# Fitting a minibinder to a halobacterial winged helix-turn-helix regulator

The binder covers a surface of strands and a neighbouring helix, where acidic side chains surround nonpolar patches and exposed backbone. The target is a winged helix-turn-helix transcriptional regulator from Halobacteria, and the 65-residue binder meets it with two helices.

Target: MTVDLDRTDKAILHILQDDARNVTTEAIGKQVGLAASTVANRLSTLEDEGVIEGYTPVIDYETAGFEHHMLLVGTILEDDREQTIECIATVDNVISVTELMADTDNVHIELITQTQDRAEEAVAELNELGIEISNTGVVVAESGQSFNHFGEQYTK

Starting binder: SEIEKTVRYISLIYRLAVYRARRFVRMLESGEDISEKRIRIILKYLRNSAKNLRALIRKAIRLLQ

Structure prediction before any mutation:
């Protein structure tokens, strides 16, 4: 189900993408021309409707001591794909599971561990859940940016 | 160091490939019927592991020069 976002909702999302941790409803309100209480209500609505699913830090796991970062590609062999995906997502050290509309190579799993032994254990657990892995890649670099179509064209 | 990181990745990919080969042997010994689709995926994994190891070994050689 989609939600209709107005111009104010988009501006709030844009501001949060820059600094969700330190920005206040007062600061947002000043930028968008609203009272802080109105911004707080808008944020609660965005959260309740599932537009904002949560807040999490972006972490450099290697700096945090987790030096085994892998991206696994596999095929779910089990009939109940939804249940299999849910089980995969609960394996310790799995931080992301992405399902693709495809016959093969239809699941991508991101795994971060401190030790090789734990990486092997996690992969063994995944294989027992009915996924047949076709590639294990080590992650050496990641790049990205925030979604820039909420309000980029208004900041020229 | 970058060489230490590369050696760790070589070790990890190698150990995972060994695990996968052992798992496949256990499947054969159990008498489990293995589909053609599953065989293709296992072969793909072994091929990809070899490519990944080759790339990592080449990187390690360059770092030591």
């Amino acid at each position: 189900m989609t939600v209709d976002l107005d111009r104010t909702d988009k501006a709030i999302l844009h501001i949060l993408q820059d600094d969700a941790r330190n920005v206040t409803t007062e600061a947002i309100g000043k930028q968008v021309g609203l009272a802080a209480s109105t911004v707080a209500n808008r944020l609660s609505t965005l959260e309740d409707e599932g537009v904002i699913e949560g807040y999490t830090p972006v972490i450099d796991y290697e700096t945090a001591g987790f030096e085994h970062h892998m991206l696994l590609v596999g095929t779910i062999l089990e009939d109940d794909r939804e249940q299999t995906i849910e089980c995969i997502a609960t394996v310790d050290n799995v931080i992301s599971v992405t399902e693709l509309m495809a016959d093969t190579d239809n699941v991508h799993i991101e795994l971060i561990t401190q030790t090789q032994d734990r990486a092997e254990e996690a992969v063994a657990e995944l294989n027992e859940l009915g996924i047949e892995i076709s590639n294990t890649g080590v992650v050496v670099a990641e790049s990205g940016q925030s979604f820039n179509h909420f309000g980029e064209q208004y900041t020229k | 160091s970058e060489i230490e990181k590369t050696v760790r990745y070589i070790s990890l990919i190698y150990r995972l490939a060994v695990y996968r080969a052992r798992r496949f042997v256990r499947m054969l010994e159990s008498g489990e019927d293995i589909s053609e689709k599953r065989i293709r995926i296992i072969l793909k994994y072994l091929r990809n592991s070899a490519k990944n190891l080759r790339a990592l070994i080449r990187k390690a050689i360059r770092l030591l020069q």

All structures and binding outcomes here come from computation, not from any assay. Each trial modifies the current lead, initially the starting binder, and substitutions carry forward only when they produce a new lead. Residues mentioned with numbers below 60 are the binder's; the others are the target's.

## Both helices and the acidic rim

Trial 1. Binder Arg8 forms a salt bridge with target Glu67, and Asn48 hydrogen-bonds to the Ser134 backbone. Is it true that R8E + N48Y would impair recognition?

Result: True, predicted recognition is impaired, and no reliable pose emerges. Glu8 may repel Glu67, though Tyr48 could also be responsible.

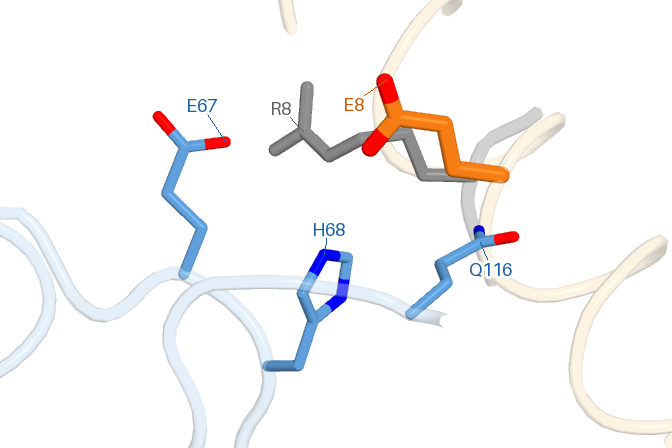
R8E beside target Glu67, His68 and Gln116, with the old side chain gray, the new one orange and target residues blue. Each close-up shows one of several predicted models, with close polar atoms joined by dashes; the discussion ignores those that don't recur across predictions.

Trial 2. Ser11 hydrogen-bonds to target Gln116, Leu16 touches Glu120 and Val123, and Tyr45 lies along Ile133 to Asn135. What is the likely effect of S11A + L16V + Y45R?

Result: Likely a large loss in predicted binding. The placement is uncertain, but losing a hydroxyl and nonpolar surface together could be costly.

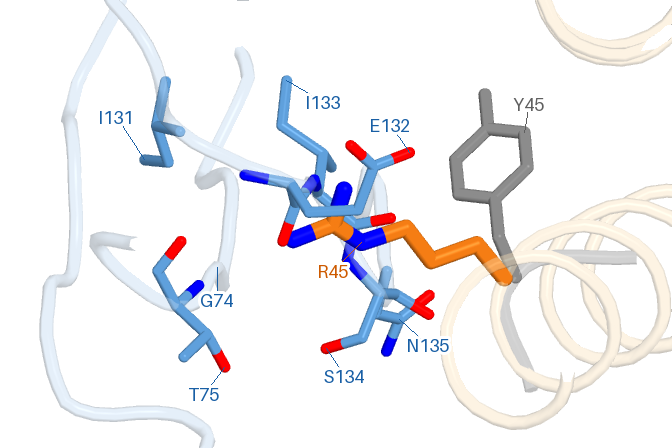
Y45R, laid onto the earlier design's pose, near target Ile133, Ser134 and Asn135.

Trial 3. Arg8 pairs with target Glu67, and Arg15 with Asp117 and Glu120. What does R8Y + R15K do to the interaction?

Result: It loosens the predicted interaction, leaving no dependable pose. Tyrosine lacks the charge, and lysine may bridge neighbouring carboxylates less well than arginine.

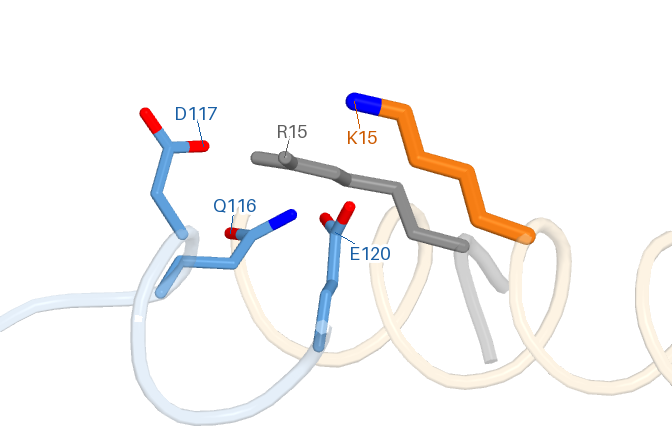
R15K with target Gln116, Asp117 and Glu120.

Trial 4. Tyr9 rests on target Val138, while Arg38 touches Leu77 and pairs with Glu132. Would you expect Y9A + R38T to help engagement?

Result: No, predicted engagement seems unaffected, and the lead stays. Ala9 still reaches Val138 and Thr38 touches Glu132. A new Arg8 salt bridge to Glu62 may offset the losses.

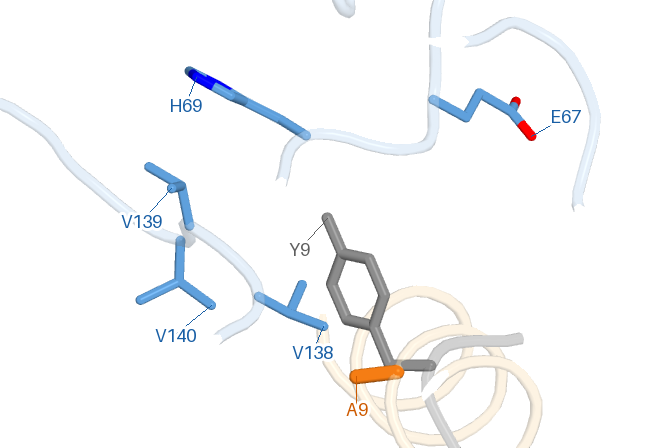
Y9A with target His69, Val138 and Val140.

Trial 5. Arg8 pairs with target Glu67, Asn52 hydrogen-bonds to Asn135 and the Thr136 backbone, and Leu56 has no lasting contact. How should R8M + N52S + L56I rank against the current lead?

Result: Below it in predicted binding, with an unresolved pose. Methionine offers length without charge, and serine may be too short.

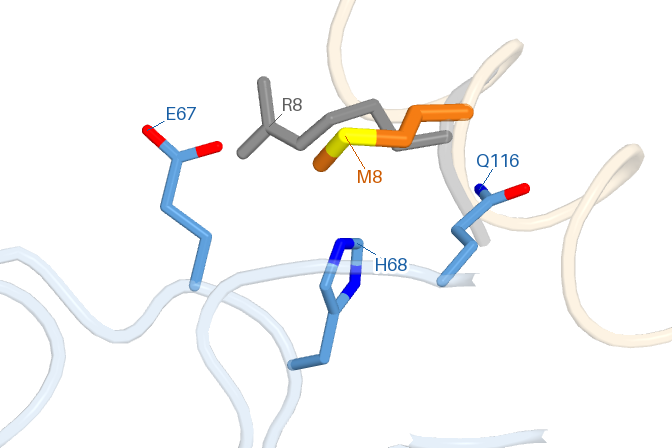
R8M with target Glu67, His68 and Gln116.

## Helix 1 and the target's helix

Trial 6. Leu12 nestles against target Met70 and Gln116; Arg20 and Arg23 both pair with Glu132. Is it true that L12G + R20G + R23Y would impair recognition?

Result: Not true; predicted recognition stays about steady, as does the lead. Gly12 bonds to Gln116 through its backbone, Gly20 loses contact, and Tyr23 touches Asn127 and hydrogen-bonds to Glu132. Leu16 now reaches Met70, perhaps compensating for Leu12.

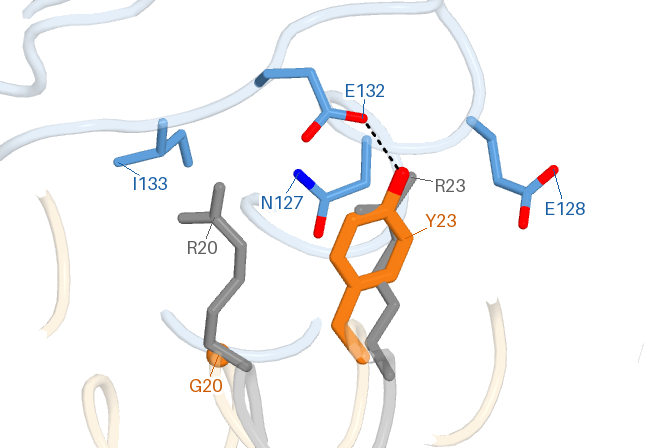
R23Y + R20G with target Asn127, Glu128, Glu132 and Ile133.

Trial 7. Tyr19 touches target Ala124, and Asn48 bonds to the Ser134 backbone. What is the likely effect of Y19I + N48L?

Result: Likely a loss in predicted binding, without a trustworthy pose. Leucine's side chain cannot hydrogen-bond, and isoleucine may cover the target helix less well.

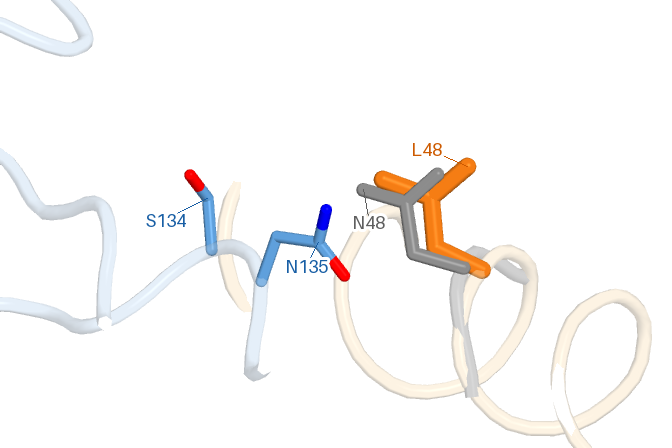
N48L with target Ser134 and Asn135.

Trial 8. Arg20 binds target Glu132 and the Ile133 backbone; Arg23 binds Asn127, Glu128 and Glu132. What does R20E + R23Q do to the interaction?

Result: It tightens the predicted interaction, giving a new lead. Glu20 hydrogen-bonds to Asn127, Gln23 makes no lasting contact, and Lys5 and Arg8 gain contacts with Glu62. Despite the lost salt bridges, relieving a crowd of arginines may let the helix settle better.

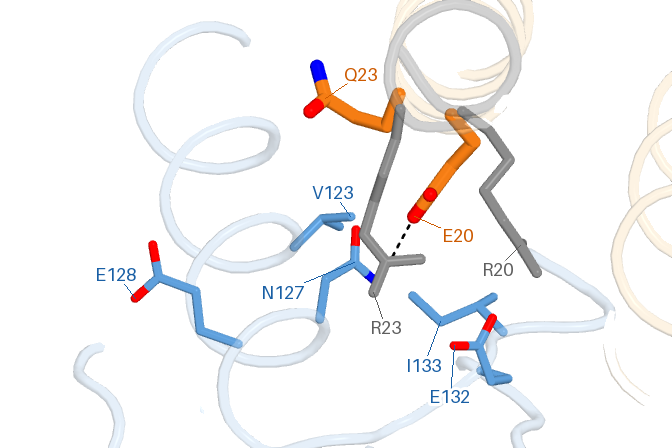
R20E + R23Q with target Asn127, Glu128, Glu132 and Ile133.

Trial 9. Tyr9 now bonds to the backbone of target His69 and Val139, Ile13 touches Val138, and Tyr19 covers Glu120, Val123 and Ala124. Would you expect Y9D + I13V + Y19F to help engagement?

Result: No, it is predicted to hinder engagement. Phe19 preserves the packing, but Asp9 loses the backbone bonds and Val13 only grazes Val138, making these two the likelier causes.

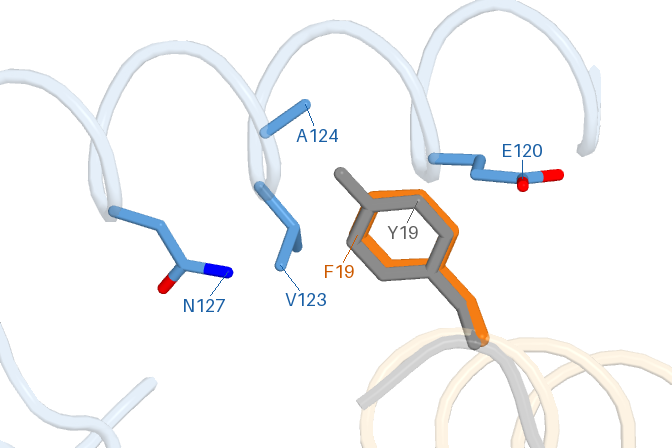
Y19F with target Glu120, Val123 and Ala124.

Trial 10. Arg8 pairs with target Glu62 and Glu67, while Leu12 sits among His68, Met70 and Gln116. How should R8I + L12Q rank against the current lead?

Result: Far below it in predicted binding, with no convincing pose. Removing a charge and putting an amide against Met70 could both hurt.

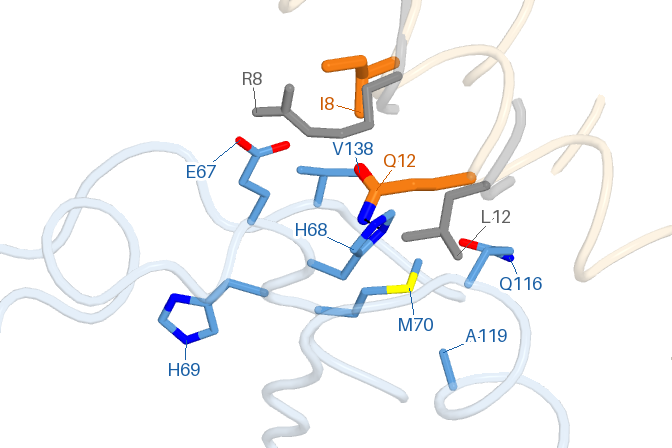
L12Q + R8I with target Glu67, His68, Met70 and Gln116.

Trial 11. Tyr9 covers target Val138 and Val140, and Ser11 hydrogen-bonds to Gln116. Is it true that Y9N + S11Y would impair recognition?

Result: True, predicted recognition is severely impaired, and the placement is uncertain. Since position 9 tolerated alanine earlier, crowding by Tyr11 is plausible but unproven.

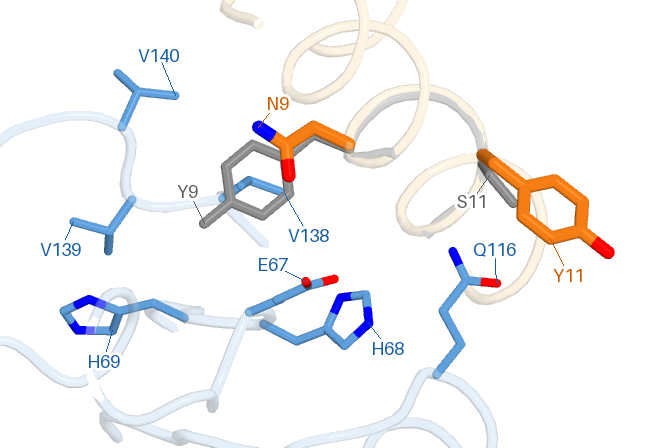
Y9N + S11Y with target His69, Gln116, Val138 and Val140.

## The strand around Glu132 and Asn135

Trial 12. Binder Asn52 hydrogen-bonds to target Asn135 and the Thr136 backbone. What is the likely effect of N52S?

Result: Likely a loss in predicted binding. Ser52 only brushes Thr136, apparently too short to make the amide's bonds. This substitution may also have contributed in trial 5.

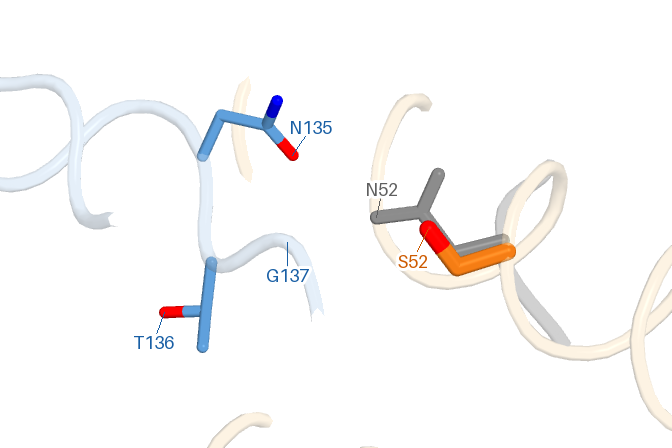
N52S with target Asn135 and Thr136.

Trial 13. Binder Gln23 has no lasting contact with the target. What does Q23R do to the interaction?

Result: It tightens the predicted interaction, giving a new lead. Arg23 bonds to Asn127 and pairs with Glu132, which probably explains the gain. This design differs from the start only by R20E, so trial 8's benefit seems to come from position 20.

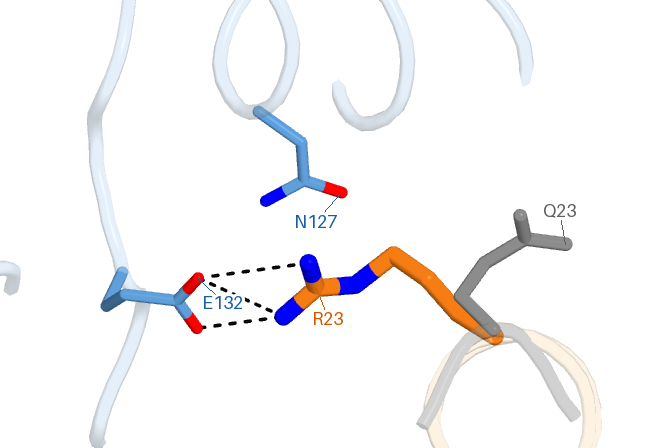
Q23R with target Asn127 and Glu132.

Trial 14. Glu20 now sits near the like charge of target Glu132, loop residue Asp33 has no stable contact, and Arg38 touches Leu77 and pairs with Glu132. Would you expect E20Q + D33N + R38T to help engagement?

Result: Yes, it is predicted to help, and all three carry forward. Gln20 hydrogen-bonds to Asn127, Asn33 stays clear, and Thr38 touches Glu132. Relieved repulsion is a plausible reason, though no substitution is isolated.

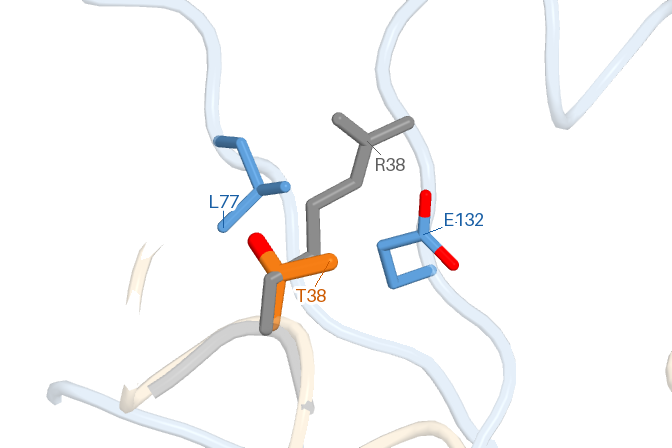
R38T with target Leu77 and Glu132.

Trial 15. Tyr9 bonds to the backbone of target His69 and Val139, Arg23 pairs with Glu132, and Tyr45 covers Ile133 to Asn135. How should Y9N + R23H + Y45V rank against the current lead?

Result: Far below it in predicted binding. Asn9 keeps only Val138, His23 trades the salt bridge for a hydrogen bond, and Val45 misses Asn135. These losses may add up.

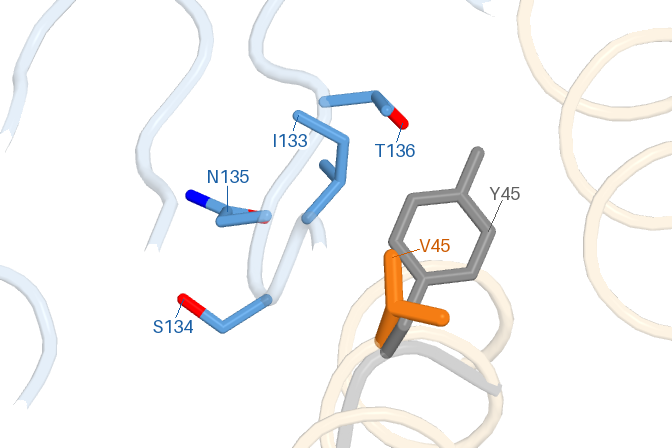
Y45V with target Ile133, Ser134 and Asn135.

## Packing along the strands

Trial 16. Arg8 pairs with target Glu62 and Glu67, and Tyr45 lies along Ile133 to Asn135. Is it true that R8I + Y45W would impair recognition?

Result: True, predicted recognition is impaired. Trp45 still packs well and reaches Thr136, but Ile8 scarcely meets the target and Tyr9 loses its backbone bonds. Position 8 is the likelier cause.

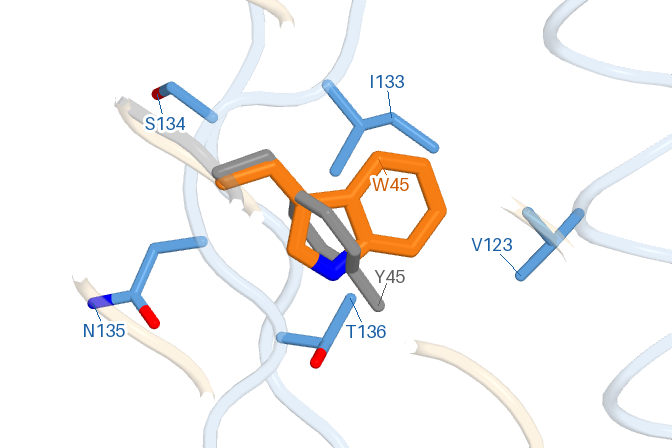
Y45W with target Ile133, Ser134, Asn135 and Thr136.

Trial 17. Binder Leu12 sits among target His68, Met70 and Gln116. What is the likely effect of L12Y?

Result: Likely a large loss in predicted binding. Tyr12 reaches Val138 but leaves Met70, and Arg8 loses its packing on Glu67 and His68. The ring seems too bulky for a site that tolerated glycine.

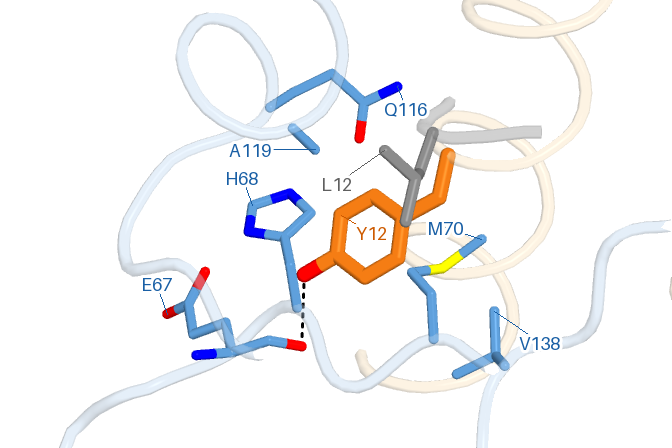
L12Y with target His68, Met70, Gln116 and Val138.

## The whole interface

The best design comes from trial 14. It carries R20Q + D33N + R38T relative to the start and is predicted to bind far better, with a confidently modelled interface.

Final binder: SEIEKTVRYISLIYRLAVYQARRFVRMLESGENISEKTIRIILKYLRNSAKNLRALIRKAIRLLQ

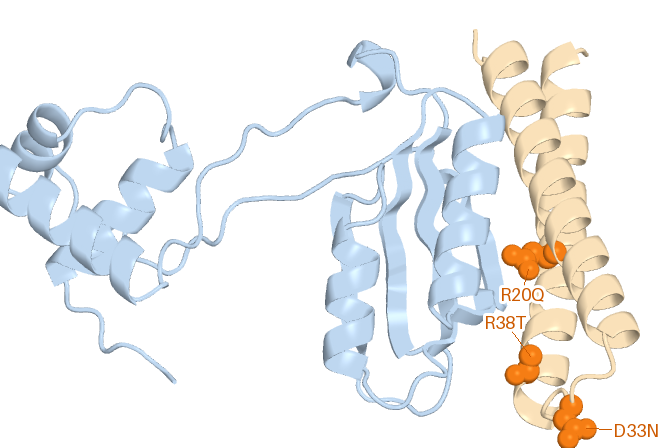
The final complex, with the target pale blue, the binder pale orange and side chains that differ from the start as orange spheres.

On helix 1, the predictions favor arginine at 23 for target Glu132 and a neutral amide at 20 for Asn127. They also favor keeping Arg8 for Glu62 and Glu67: every variant replacing it fares worse, although none changes it alone. Arg15 meets Asp117 and Glu120, and small Ser11 meets Gln116. Leu12, Ile13 and an aromatic at 19 supply packing, while Tyr9 adds backbone hydrogen bonds.

On helix 2, the predictions favor amides at 48 and 52 for the exposed strand backbone, with the clearest evidence at 52, and an aromatic at 45 lying along that strand. Threonine suffices at 38.

They disfavor a bulky ring at 12, serine at 52 and, less certainly, short polar residues at 9. Even on this acidic surface, positive charge is not always favored: replacing Arg20 improves predicted binding.